# Substitutions in a nanobody against an archaeal AsnC/Lrp protein

The target was an archaeal transcription regulator AsnC/Lrp ligand binding domain-containing protein.

Target sequence: MVNAYSLVSTEPGETSKVYKKIGELKGVKSVEAVAGPYDLIARIEVDSLEKLTRTLFANIRGISGVTNTTTLIVIEIK

Starting nanobody, numbered sequentially along the chain: QVQLQESGGGLVQAGGSLRLSCAASGSTSSIDYMGWYRQAPGKQRELVAVIFGGVTDYADSVKGRFTISRDNAKNTVYLQMDSLRPEDTAVYYCNAVIFGPPDKNYWGQGTQVTVSS

A model of the two together, with the target as the first chain:
């Protein structure tokens, strides 16, 4: 399993619509609206790097109202 | 900041092989993520192969036939394409991502691959 977070910035007034659309995507386990420098945090869990790439750089970024994303890939710490 | 230049495309008969190269220049030390996409006429650009931190993965349509690799000393990513089929005909694009904030995506100009039957 590959885990990542997408920190999402939206156009003013578009956050609620983007929130709903992100929540409908395969591989998105949760989405939360937040206060701070980003508008939404999406948690992604998929079973391949190919699916991660598609989710992060095609599906989320393709939603109307998304202005930018910032990707955090979960790594294992020993 | 990052410039990508593809090479190695061309015309090949079905069953043949090609090796694509993508040379990166500029601020390349920040690139952990690179990939190859392709776009056939009248179709959407689709992911072919990706390499991130030494881990590789492939679209199902090319698994077992294509191999992505990276030469860090030359800042170059390769796509070895074996057992080529006419349906592999497309413009192949190199992609690099520098993770944010915000994420930055860089694309090459593309190189044509044509597979004749």

All structures and outcomes were computed rather than measured, with each substitution judged by how its predicted interface scored.

## 1. D57T/F99H

D57T/F99H was far inferior to the starting design by the score. In the binder's CDR2, Asp57 had hydrogen-bonded to the backbone of target Leu49 and Glu50, while Phe99 in CDR3 had rested against target Phe57, Thr71 and Ile73. The variant could not be placed reliably on the target, and neither substitution could be blamed alone.

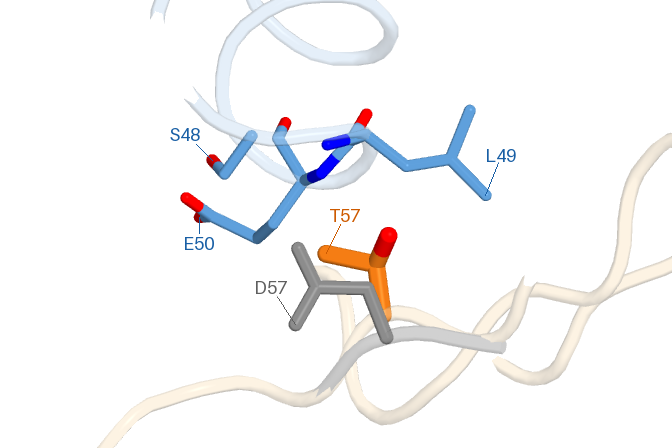
D57T, overlaid on the earlier pose near target Ser48, Leu49 and Glu50, with the old side chain gray, the new one orange and target residues blue. These views use one predicted model apiece and draw its polar contacts as dashes; a bond that most other predictions lack is treated as absent in the text.

## 2. F99L

F99L was favored by the calculation and became the best design so far. Leucine kept the contacts with target Phe57 and Thr71 but gave up Ile73. Binder Tyr33 traded target Thr53 for Ile73, while binder Leu47 and Val50 gained target Arg54 and Thr53, respectively. A smaller hydrophobic side chain may have let these neighbors settle more closely.

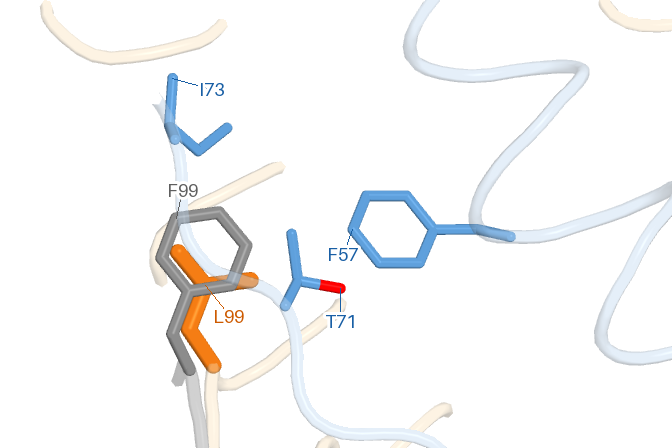
F99L beside target Phe57, Thr71 and Ile73.

## 3. N105Y

N105Y left the score essentially unchanged and was not kept. In CDR3, Asn105 had touched target Arg61, and tyrosine added packing against target Phe57 and a hydrogen bond to Thr69. Binder Tyr33 meanwhile lost target Ile73, and the added contacts brought no net benefit.

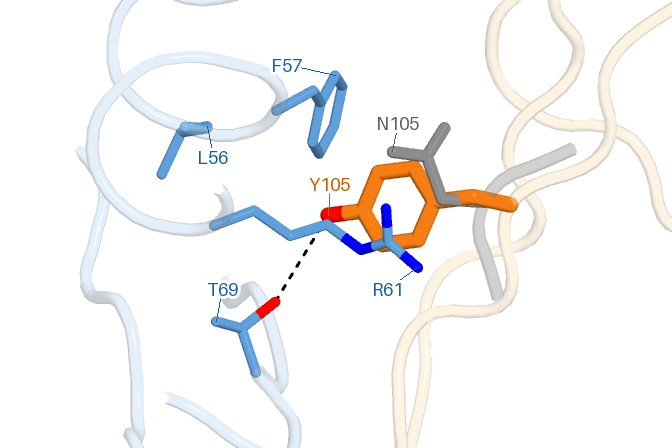
N105Y with target Leu56, Phe57, Arg61 and Thr69.

## 4. Y58W/N105T

The calculation strongly disfavored Y58W/N105T. CDR2 position 58 only grazed target Glu50 with either ring, and Thr105 replaced packing against target Arg61 with a hydrogen bond. Binder Tyr33 moved from target Ile73 back to Thr53. These modest changes did not explain so large a drop.

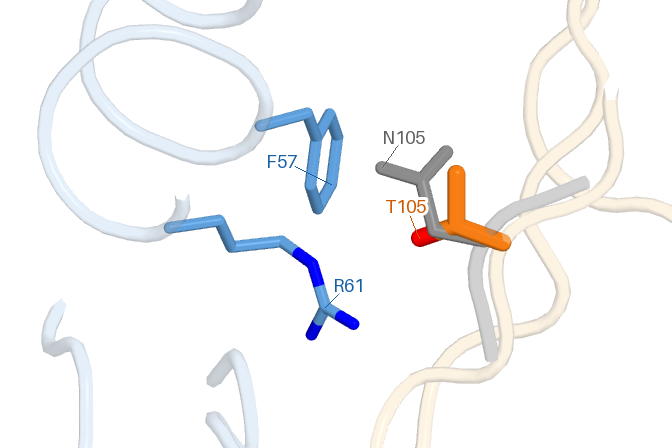
N105T near target Phe57 and Arg61.

## 5. P102T/D103S

P102T/D103S scored far below the best design so far. In CDR3, Pro102 had lain against target Asn68. Its neighbor Asp103 had paired backbone to backbone with target Thr69, hydrogen-bonded to Thr69 and Thr71, and packed along that strand. No dependable pose emerged, perhaps because the loop lost proline's rigidity, aspartate's carboxylate or both.

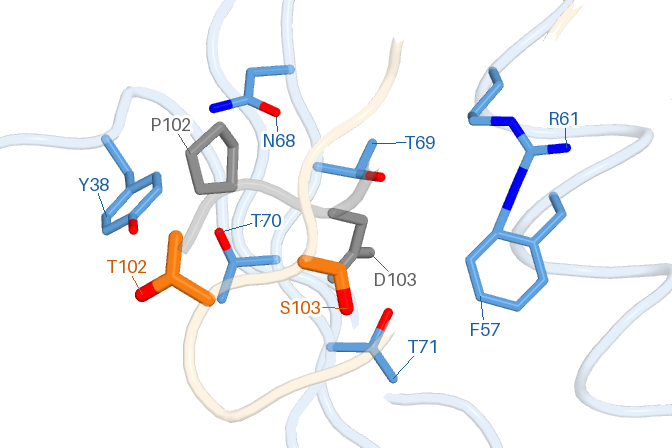
P102T/D103S alongside target Asn68, Thr69, Thr70 and Thr71.

## 6. T56D/P102D

T56D/P102D was heavily disfavored. CDR2 position 56 lost its faint contact with target Leu49, and Asp102 exchanged proline's packing against target Asn68 for a salt bridge to Arg61. The binder shifted, its Leu47 leaving target Thr53 and Arg54 and its Val50 leaving Thr53. The new ion pair apparently could not repay that lost packing.

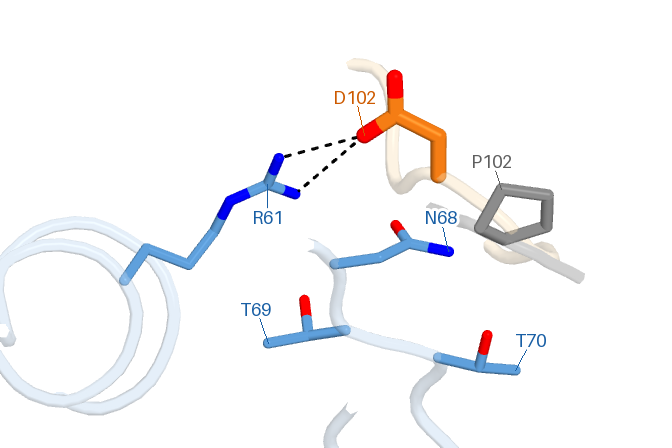
P102D with target Arg61, Asn68, Thr69 and Thr70.

## 7. D103F

By the score, D103F was greatly inferior. Phenylalanine cannot make aspartate's side-chain hydrogen bonds to the target strand at Thr69 and Thr71, and the binder's placement became uncertain. This single substitution suggested that Asp103 was an anchor.

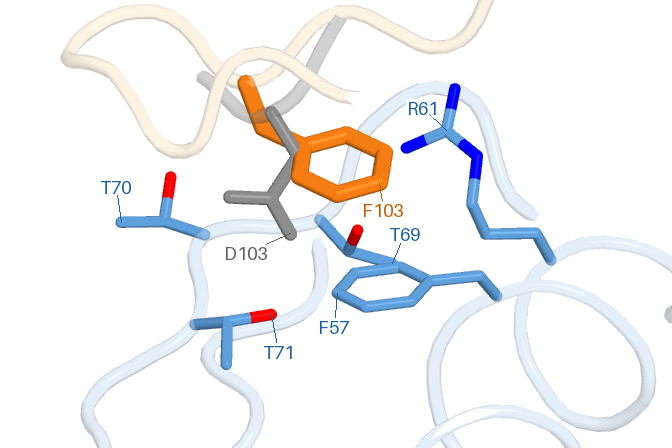
D103F, overlaid on the earlier pose near target Phe57, Arg61 and Thr69 to Thr71.

## 8. F52K/D103E

F52K/D103E was strongly disfavored by the calculation. Lysine put a charge where Phe52 of CDR2 had covered target Leu49, while glutamate kept the charge of binder Asp103 but added a methylene. No convincing complex was predicted. The target's threonines may require aspartate's exact reach, although the lysine confounded that reading.

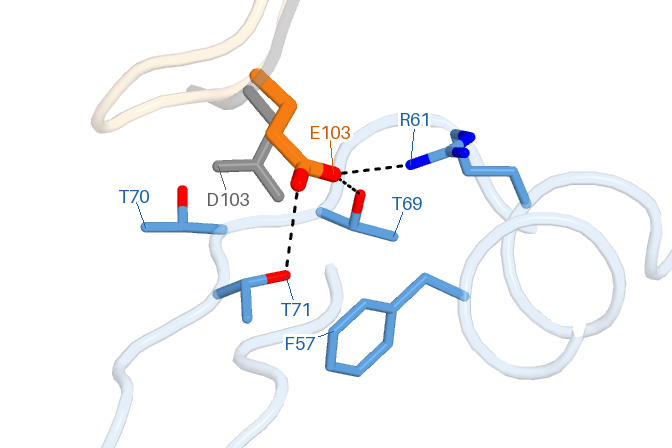
D103E with target Phe57, Arg61 and Thr69 to Thr71.

## 9. F52V/D103R

F52V/D103R proved far inferior by the score. Valine offered target Leu49 less surface than phenylalanine had, and arginine put a long cation in place of the short acid that had held the target strand. Either could have hurt, but the pose was too uncertain to show new contacts.

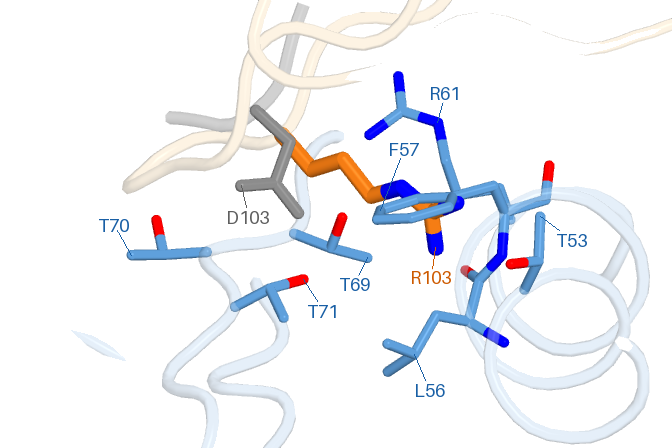
D103R, overlaid on the earlier pose near target Phe57, Arg61 and Thr69 to Thr71.

## 10. Y33Q/Y58G

The calculation disfavored Y33Q/Y58G. Tyr33 in CDR1 had packed against target Leu49, Phe57 and Ile73. The binder now sat differently, with Gln33 just brushing target Arg54, Ala58 and Arg61, and binder Gly58 making no consistent contact. Lost hydrophobic cover or a more flexible CDR2 could have been responsible.

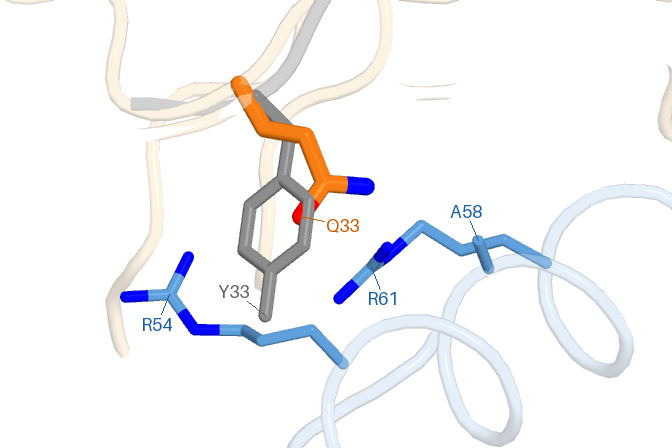
Y33Q near target Arg54, Ala58 and Arg61, with the old binder superposed on the new pose.

## 11. V50W/P102Q

V50W/P102Q was much inferior to the best design so far. Val50 in CDR2 had fitted against target Leu49 and Thr53. In a different pose, tryptophan met target Lys51, Arg54 and Thr55, hydrogen-bonding to the last, while binder Gln102 still touched target Asn68. The indole may have been too bulky for the original site, though it was not tested alone.

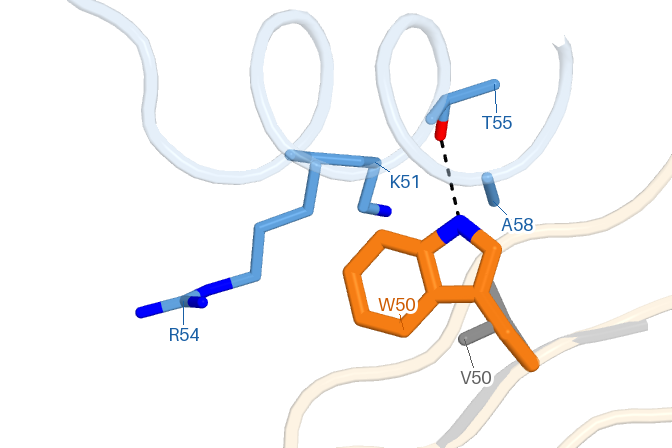
V50W near target Lys51, Arg54, Thr55 and Ala58, with the old binder superposed on the new pose.

## 12. V55R/N105E

V55R/N105E was superior by the score, and both substitutions were carried forward with F99L. Binder Glu105 kept the packing against target Arg61 and added a salt bridge. In CDR2, Val55 had leaned on target Leu49, whereas arginine only skimmed target Val2 and Leu49. Binder Tyr33 swapped target Ile73 for Thr53, and binder Leu47 lost target Arg54. Charge pairing was a plausible contributor, but its effect could not be separated from that of V55R.

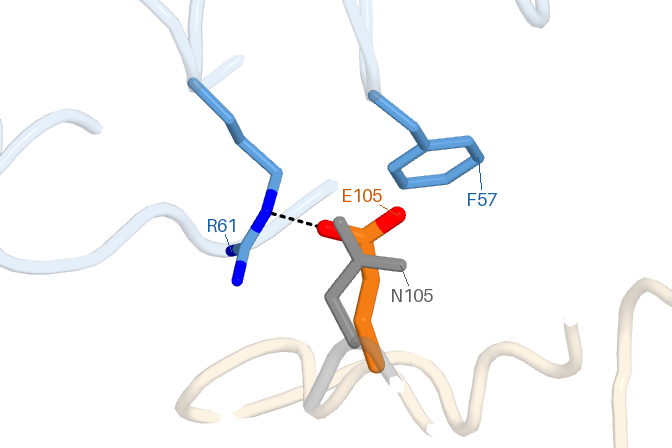
N105E beside target Phe57 and Arg61.

## 13. L99I/P101N

L99I/P101N was sharply disfavored. Binder Ile99 still met target Phe57 and Thr71, and Asn101 kept proline's contact with target Thr70 while adding hydrogen bonds to it and to Tyr38. Binder Tyr33 lost target Leu49. The contacts hardly explained the result; β-branching or the loss of proline may have unsettled CDR3.

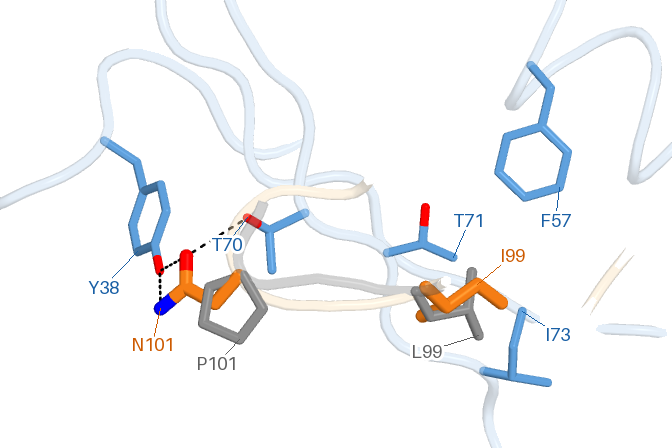
L99I/P101N with target Tyr38, Phe57, Thr70, Thr71 and Ile73.

## 14. Y33I/E105Q

Y33I/E105Q scored about level with the best design so far and was not adopted. Ile33 held target Phe57 but lost Leu49 and Thr53, and Gln105 traded the salt bridge for a hydrogen bond to the backbone of target Phe57. Binder Leu47 and Phe52 picked up target Arg54 and Ile73, respectively, which may have compensated.

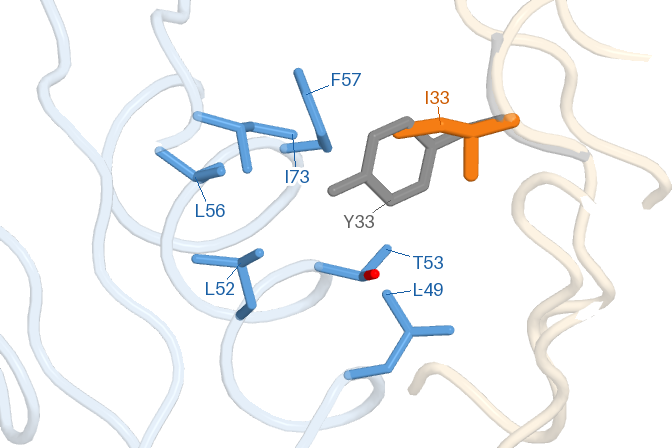
Y33I among target Leu49, Thr53, Phe57 and Ile73.

## 15. Y58K/L99V

Y58K/L99V came out inferior by the score. Despite its complementary charge, Lys58 only grazed target Glu50, as tyrosine had. Binder Val99 kept target Thr71 but lost Phe57, so valine's shorter reach was a possible cause.

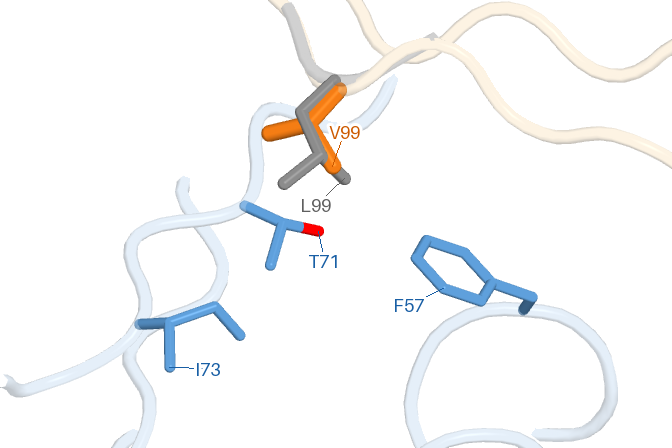
L99V near target Phe57, Thr71 and Ile73.

## 16. D57N

The calculation heavily disfavored D57N. Asparagine still touched target Leu49 but lost the packing against Glu50 and the hydrogen bonds to both residues' backbone. Binder Tyr33 also left target Leu49 and Phe57, and binder Val50 left target Thr53. Backbone NH groups at the start of a helix suit a carboxylate, which probably explained why a neutral amide of similar size could not stand in.

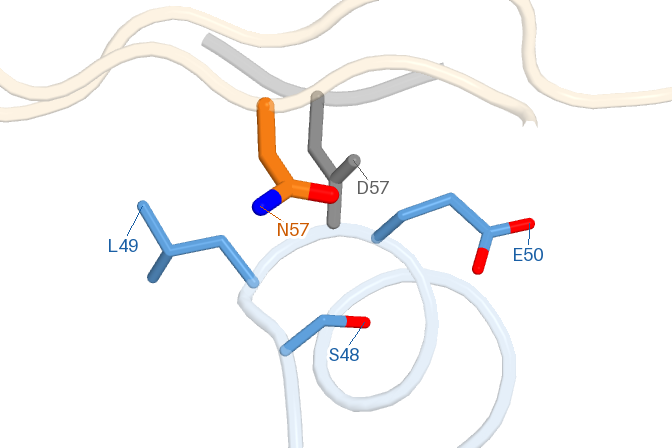
D57N beside target Ser48, Leu49 and Glu50.

## 17. E105L

E105L made no appreciable difference to the score, so glutamate stayed. Leucine lay against target Phe57 and Arg61 without a salt bridge, and binder Tyr33 lost target Thr53. The ion pair thus appeared replaceable by nonpolar packing.

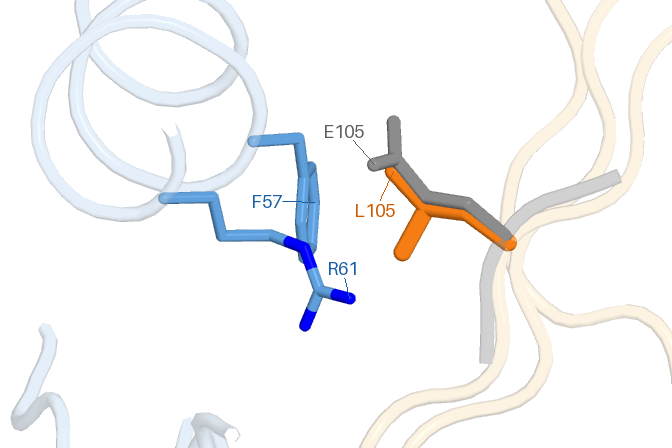
E105L next to target Phe57 and Arg61.

## 18. G53D/Y58T

G53D/Y58T was favored by the calculation, and both substitutions were kept. CDR2 position 53 made no lasting target contact before or after, and Thr58 merely brushed target Glu50, like tyrosine. Binder Leu47 regained target Arg54, while binder Tyr33 lost target Leu49. Direct contacts did not explain the gain, which might have reflected the conformation of CDR2.

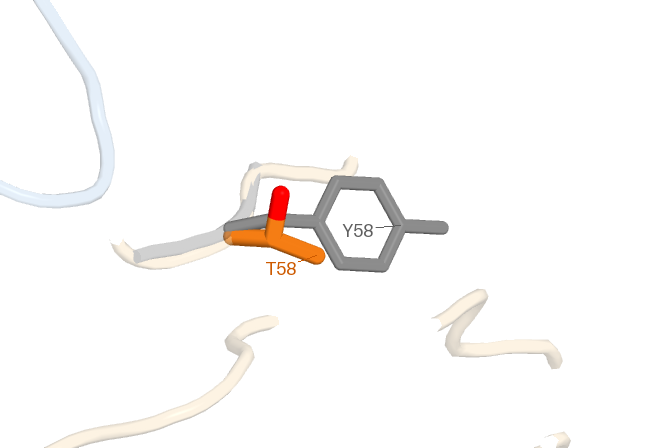
Y58T, with no target residue near enough to be drawn.

## The final design

The best design overall carried G53D/V55R/Y58T/F99L/N105E. It was far superior to the start by the score, and its interface was predicted with confidence.

Final sequence: QVQLQESGGGLVQAGGSLRLSCAASGSTSSIDYMGWYRQAPGKQRELVAVIFDGRTDTADSVKGRFTISRDNAKNTVYLQMDSLRPEDTAVYYCNAVILGPPDKEYWGQGTQVTVSS

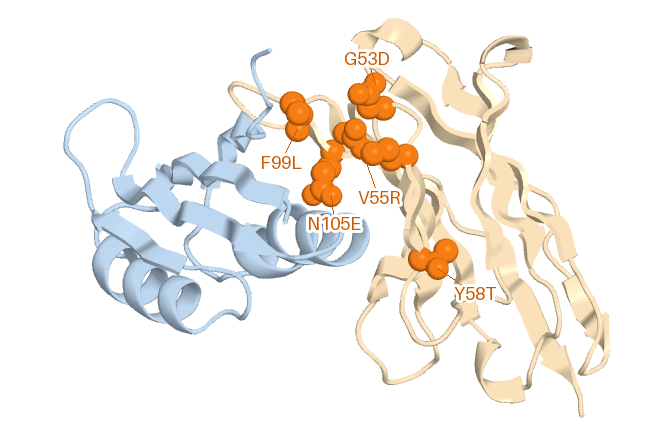
The whole final complex, with the target pale blue, the binder pale orange and side chains that differ from the start as orange spheres.

## What this target wants from a binder

The predictions favored two aspartate anchors on the binder: Asp57 against the helical backbone of target Leu49 and Glu50, and Asp103 along the target strand from Thr69 to Thr71. Every variant that altered either fell steeply, including a single substitution at each.

Between these anchors, they favored hydrophobic cover for target Leu49, Thr53 and Phe57, supplied by the binder's framework Leu47 and by its Tyr33, Val50, Phe52, Val97 and Leu99. Leucine was preferred to phenylalanine at binder position 99, and isoleucine was tolerated at 33 in a paired variant. Binder position 105, beside target Arg61, was permissive, with glutamate and leucine scoring alike.

Beyond loss of the anchors, the predictions argued against a bulky residue at binder position 50, β-branched residues at 99, and replacing binder Phe52, Pro101 or Pro102, although all of that evidence came from paired substitutions. An added hydrogen bond or salt bridge did not ensure stronger predicted binding, and every variant that moved the binder from its pose was disfavored.